Minibinder mutations against a reverse transcriptase-like protein

Target, reverse transcriptase-like protein: MRLVLYADGAARGNPGPAGAGAVLYDEKGKLLAELAHPLGRATNNVAEYSALILGLEEAKRRGATAVDVRMDSLLVVQQMRGLWRIKHPGLVPLALRAGQLLASFPEREIHHVPREENSAADELSNRAIDEGEITA

Starting binder: NNLIIKMLKIIEEEMKKIAKYLIKSAKEVAEKDGEKPGDDSSPTDEKFNKQFRLWWDLSRIYSILEKKLNQ

Structure prediction before any mutation:
């Protein structure tokens, strides 16, 4: 089963109130899942990696054997491709976990997309912030 | 099987060493560069990136061997 994952993290401040958003589609474009998870206070890049992990964990739970990841964070995409060095020590554990999840799929891809192509995940990450602030 | 258990322990120890190296290396860079985003035109650290990929490969092998142990 091949799934398409869109992921986005949001933070209001760097660090600030943060949320993770992820959307899963099947290869025919059918919506399978919308995920929103508050992160408390986090940096933008922590939120981006957390959203990637959130989506990959759900894809794994659904039994996906192939995943096509799309994010508007060029930093995360390039770090997951092994092309850019990770400079922030707080990101290393998240990148290790994200890479572990990604490598566990027999077929995997990760691609950068423009922000306007990631609006569904962006809305979910902001909803997660709003909902987290309400319950706090 | 005793052999699989020994292999799992060796892999786990190597993964711990690699993770410690990666965190320490990132801390050293952060202390030098501060919050400068840096010129990423040459920031590929082949040793650093190879250690990340090795850790990921070892994690995959660990999962395969762990599954065989539980069969």

All structures and binding effects here are computed, not measured.

Trial 1. Binder loop residue P43 only grazes target R85. Does P43D loosen the binder's hold? Result: No, the predicted hold is about the same, so the starting design remains the current lead. The aspartate adds a salt bridge and a backbone-to-backbone hydrogen bond with R85, and the contacts do not explain why these bring no gain.

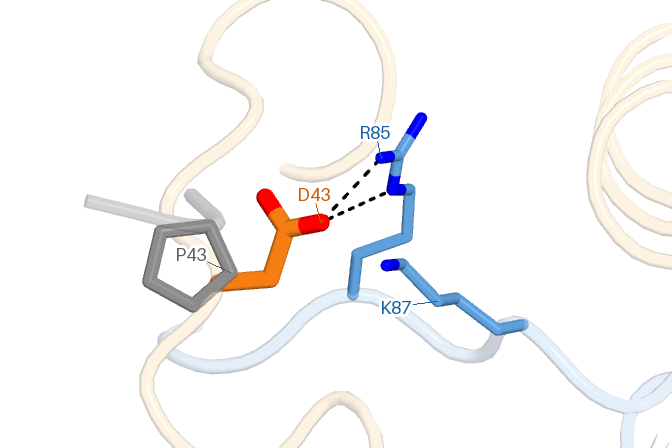
P43D, with the old side chain in gray, the new one in orange, and target R85 and K87 in blue. The close-ups each come from a single predicted structure, whose polar contacts are dashed; a bond that most other predictions lack is treated as absent in the text.

Trial 2. S25, in the binder's first helix, hydrogen-bonds to target R85 through both side chain and backbone. What does S25M do to affinity? Result: It lowers the predicted affinity and is dropped. The variant cannot be placed reliably on the target, but losing the serine hydroxyl is a plausible cause.

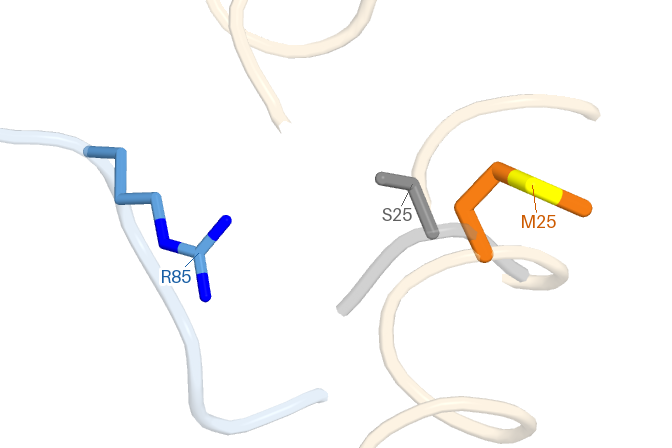
S25M beside target R85.

Trial 3. In the binder, first-helix I23 rests on target V92, and loop residue P43 skims target R85. Is I23M/P43D likely to reinforce the interaction? Result: Yes, it is predicted to, and this variant becomes the current lead. M23 spans target P89, V92 and P93, while D43 bonds with R85 as before and leans on target K87. Binder S41 and S42 gain contacts with target K87 and W84, respectively. Since P43D alone is neutral, the methionine's wider nonpolar reach probably matters.

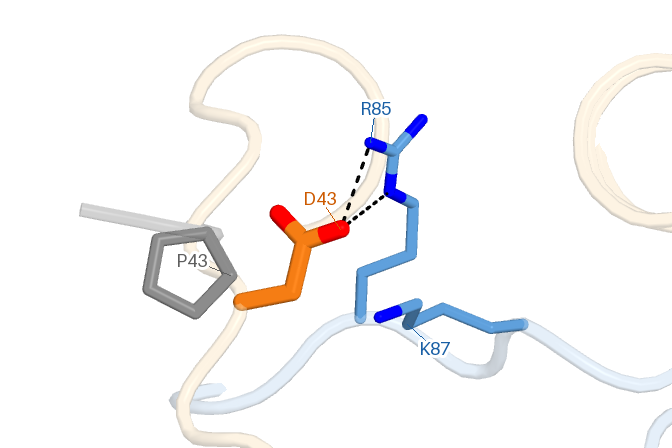
P43D with target R85 and K87.

Trial 4. W55, in the binder's second helix, lies against target L96. Does W55L make a better binder than the current lead? Result: No, it is predicted to be far poorer, so W55 stays. The bound arrangement is uncertain, though leucine may be too small to replace the broad tryptophan ring.

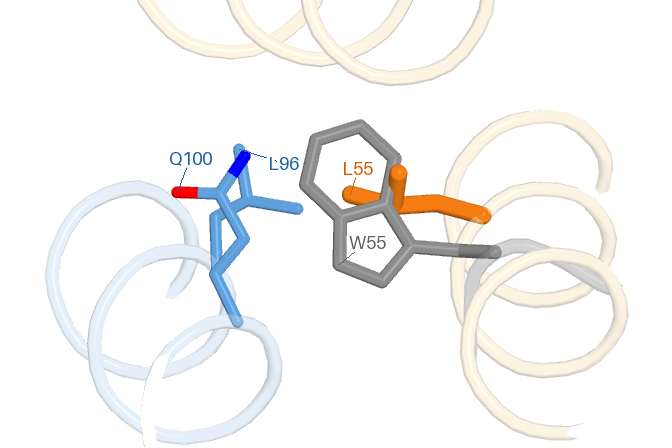
W55L near target L96 and Q100.

Trial 5. Binder D33, in the first helix, scarcely reaches target K87. What affinity change is expected from D33E? Result: A predicted increase, and the mutation is kept. E33 forms a salt bridge with K87, probably because its extra methylene brings the negative charge within range.

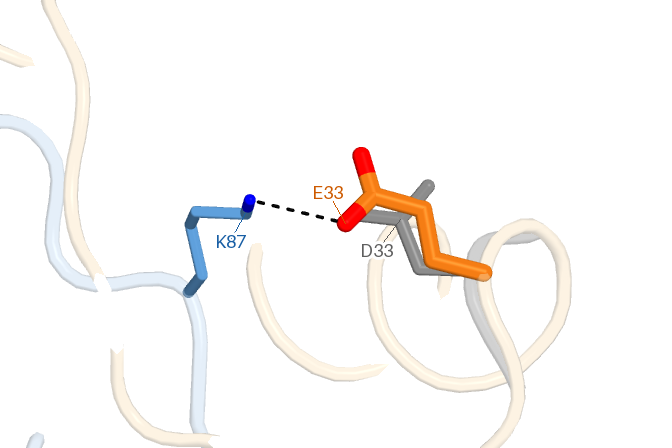
D33E and target K87.

Trial 6. Binder M23 covers target P89, V92 and P93 from the first helix. What does M23I do to binding? Result: It weakens modelled binding, so M23 stays. Isoleucine reaches only V92, and binder N49 loses a hydrogen bond to the backbone of target R85. This reversal isolates position 23 and suggests that a long, flexible side chain fits the patch better than a branched one.

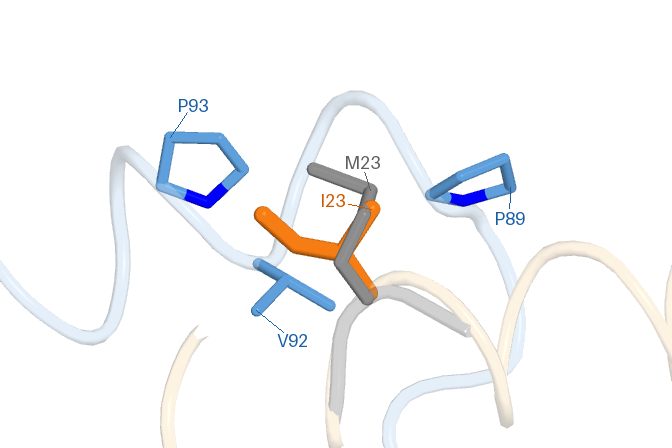
M23I with target P89, V92 and P93.

Trial 7. Binder E33, in the first helix, pairs with target K87, while loop residue D40 brushes target N45, L75 and H88. Does E33K/D40N reduce the binder's hold? Result: Yes, the predicted hold is greatly reduced, and both mutations are dropped. Neither new residue keeps a stable target contact, and binder W56 parts from target R108. Replacing a salt bridge with like charges probably hurts, but the share due to D40N is unknown.

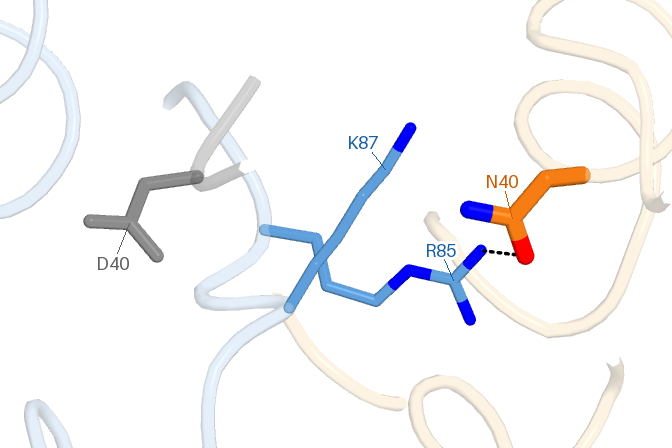
D40N with target R85 and K87, the old binder superimposed on the new pose.

Trial 8. Binder loop residue D43 holds target R85 through a salt bridge and a backbone hydrogen bond. Second-helix R60 touches target A103, close to the like charge of target R108. How does D43E/R60L affect affinity? Result: Computed affinity falls sharply, and the current lead stands. E43 keeps the backbone bond but moves its salt bridge to target K87, while L60 hardly meets A103 or R108. Binder K67 also loses its bond to target S104. The shifted pairing or lost packing may outweigh any relief from repulsion.

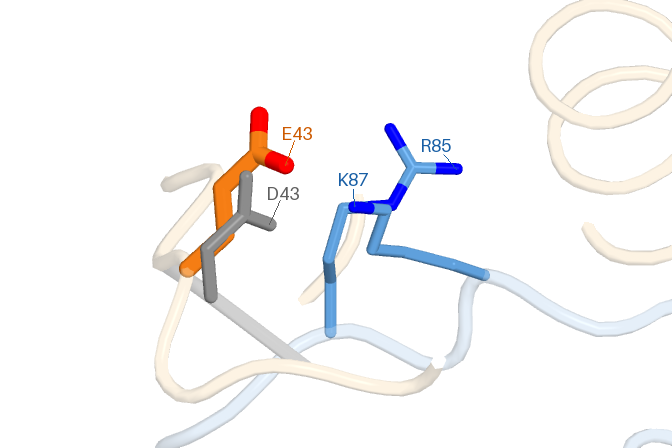
D43E beside target R85 and K87.

Trial 9. The binder's first-helix V29 rests on target K87, and its second-helix K67 hydrogen-bonds to the backbone of target S104. Is V29E/K67L likely to reinforce the interaction? Result: No, it is predicted to undermine it, and neither mutation is kept. E29 gains a salt bridge to target R85 as binder D43 loses its own, and L67 has no lasting contact. Competition for R85 or the lost S104 bond could be responsible.

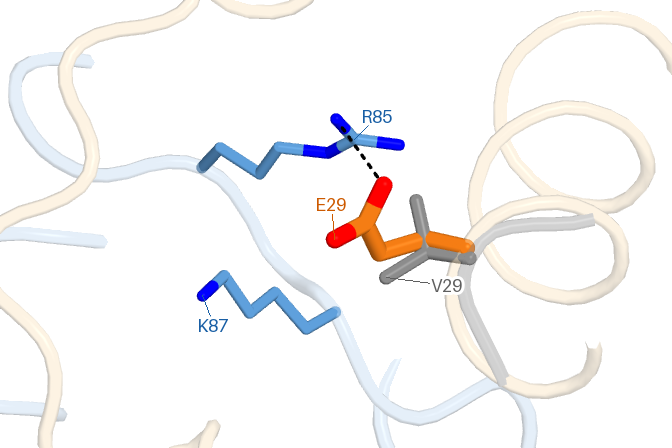
V29E with target R85 and K87.

Trial 10. Binder M15, in the first helix, has no consistent contact with the target. Is the M15K version a better binder than the current lead? Result: No, they are predicted to be on par, and M15 stays. Lysine also makes no regular contact, which probably explains the tolerance, although binder K67 loses its bond to target S104.

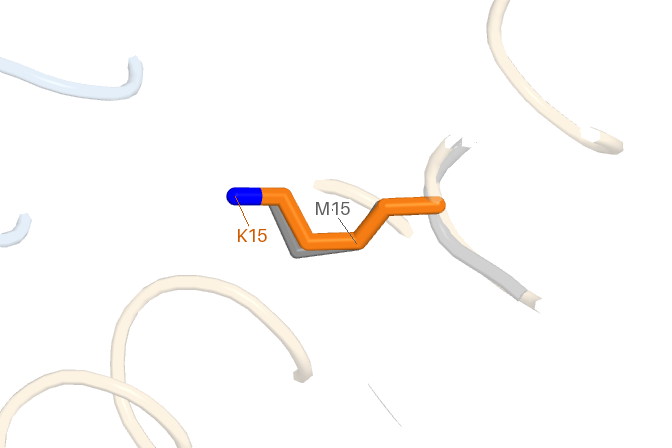
M15K, with no target residue near enough to draw.

Trial 11. Binder loop residue D45 forms a salt bridge with target R85, and second-helix R53 hydrogen-bonds to the backbone of target G82. What affinity change is expected from D45K/R53N? Result: A large predicted decrease, so both are discarded. K45 merely brushes target L83, and N53 just reaches G82. Binder E33 loses its salt bridge and D43 its backbone bond, despite new contacts with R85 elsewhere. Charge reversal and the shorter reach at position 53 may both contribute.

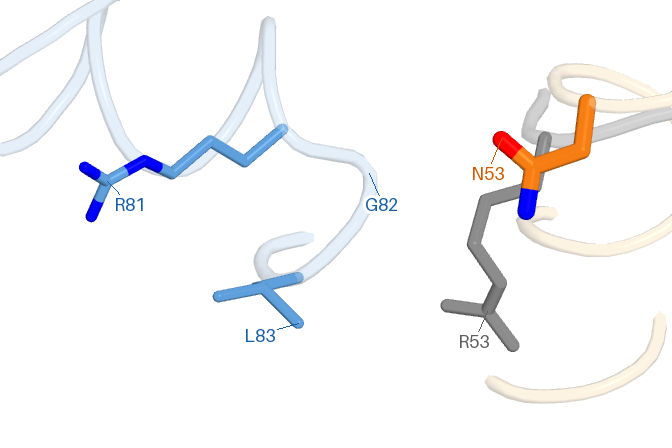
R53N near target R81, G82 and L83.

Trial 12. Binder A19, in the first helix, lightly touches target L96. What does A19L do to binding? Result: It greatly weakens predicted binding, so A19 stays. Leucine only grazes target V92 and L96. Binder L22 gains contact with L96, but binder K27 and A30 leave target P89, suggesting that the added bulk shifts the helix.

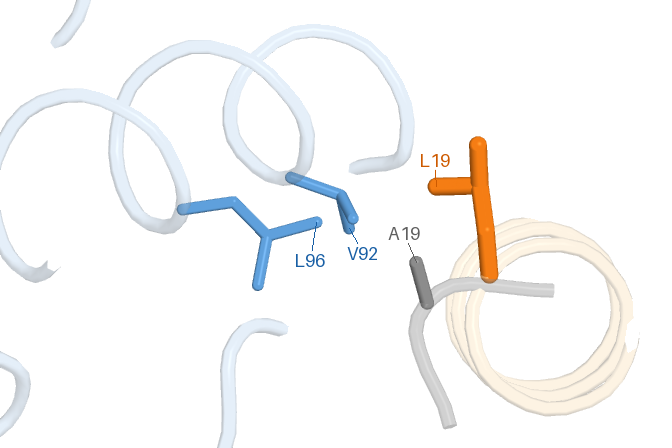
A19L with target V92 and L96.

Trial 13. Binder F52, in the second helix, nestles against target M80, G82, A95 and L96. Does F52L loosen the hold? Result: No, the predicted hold becomes firmer, and L52 joins the current lead. Leucine makes only glancing contact with target Q79, I86 and L96. Binder W56 gains a hydrogen bond to the backbone of target A95, and binder S59 gains one to target Q100, while contacts with target L102, S104 and R108 disappear. The smaller side chain may let the helix settle more favorably.

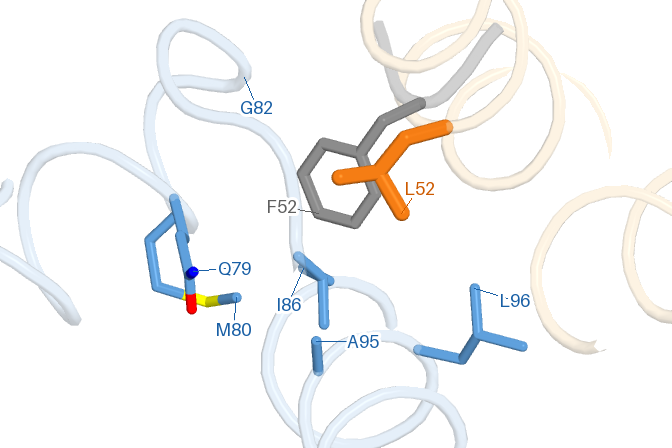
F52L among target Q79, M80, G82, I86, A95 and L96.

Trial 14. The binder's first-helix V29 leans on target K87, and its loop residue S41 hydrogen-bonds to the same lysine. What does V29Y/S41Y do to affinity? Result: Nothing meaningful; predicted affinity holds steady, and the current lead is unchanged. Y29 lies against target R85 and K87, and Y41 bonds to K87 through its backbone. Binder S25 gains bonds to R85, but E33 loses its salt bridge to K87 and D43 its bridge to R85, so the effects may cancel.

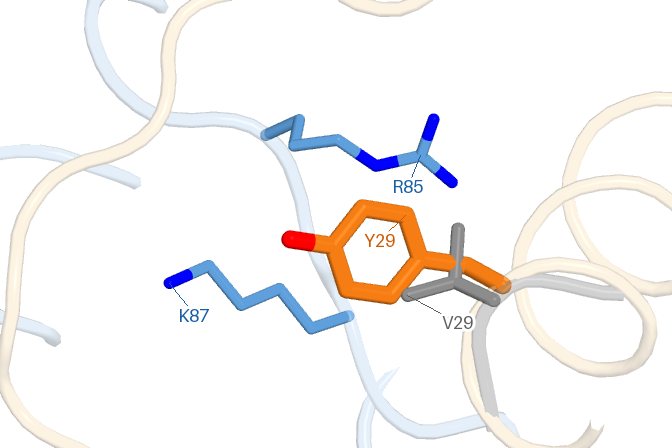
V29Y beside target R85 and K87.

Trial 15. Binder W56, in the second helix, presses on target M80 and G99 and hydrogen-bonds to the backbone of target A95. Is W56V likely to reinforce the interaction? Result: No, the modelled interaction is severely undermined, and W56 stays. Valine retains only the G99 contact, and binder S59 loses its bond to target Q100. Both the size of the indole ring and its hydrogen-bond donor probably count.

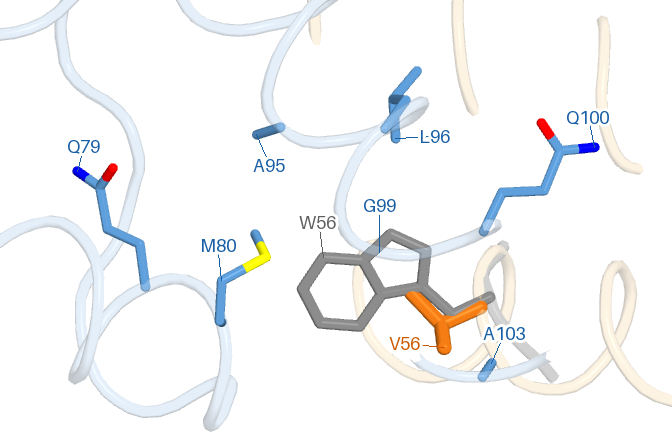
W56V with target residues including M80, A95, G99 and Q100.

Trial 16. Binder loop residue E35 has no stable partner on the target. Does E35L make a better binder than the current lead? Result: Yes, it is predicted to bind better and is carried forward. L35 settles against target K87 and H88, and the backbone of binder G38 gains a hydrogen bond to target N14. Leucine probably suits the lysine's hydrocarbon stem and the histidine ring, helping to anchor the loop.

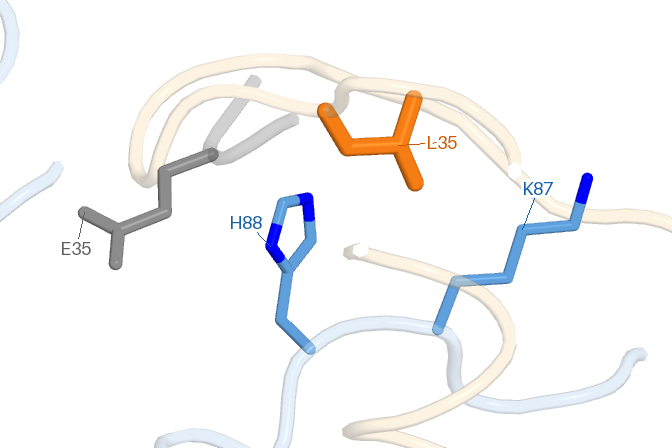
E35L with target K87 and H88.

Trial 17. Binder loop residue P37 skims target T43 and H88. What affinity change is expected from P37I? Result: A predicted decrease, so P37 stays. I37 gains packing and a backbone hydrogen bond with H88, and binder D40 engages target Q79 and K87. However, binder L35 and D39 lose contacts with H88, and G38 loses its bond to target N14. Proline's rigidity may keep these neighbors in position.

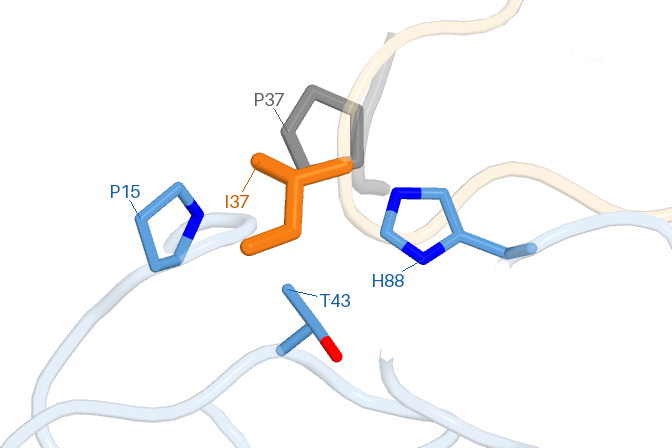
P37I near target P15, T43 and H88.

The best design overall comes from trial 16, carries I23M/D33E/E35L/P43D/F52L, and is predicted to bind far better than the start.

Final binder: NNLIIKMLKIIEEEMKKIAKYLMKSAKEVAEKEGLKPGDDSSDTDEKFNKQLRLWWDLSRIYSILEKKLNQ

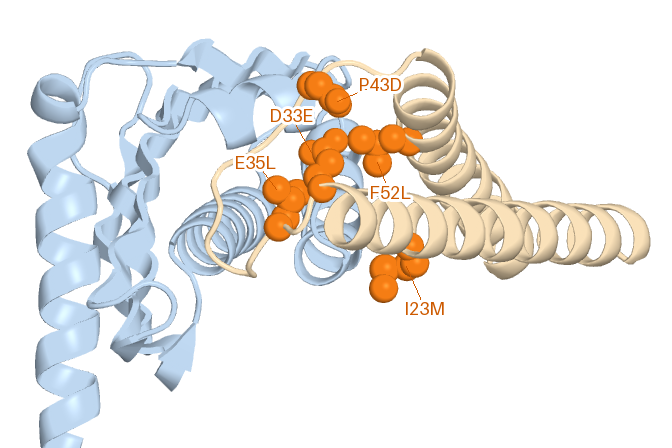
The final complex, with the target in pale blue, the binder in pale orange, and side chains that differ from the start as orange spheres.

The predictions favor a binder that meets target R85 and K87 with acidic residues: glutamate at 33, supported by aspartates at 43 and 45, although D43 alone brings no gain and D45 is never tested alone. They also favor nonpolar packing, with methionine at 23 across target P89, V92 and P93, leucine at 35 against target K87 and H88, and tryptophans at 55 and 56 over target M80, L96, G99 and Q100. Bigger is not always better, since leucine is preferred to phenylalanine at 52, alanine to leucine at 19, and serine to methionine at 25.

The predictions argue against shrinking either tryptophan or replacing P37 with isoleucine. Less certainly, because these mutations come in pairs, they disfavor lysine at 33 or 45 and the tested replacements of binder R53 and R60. A new contact offers little predicted benefit when it displaces established ones around target R85, K87 and H88.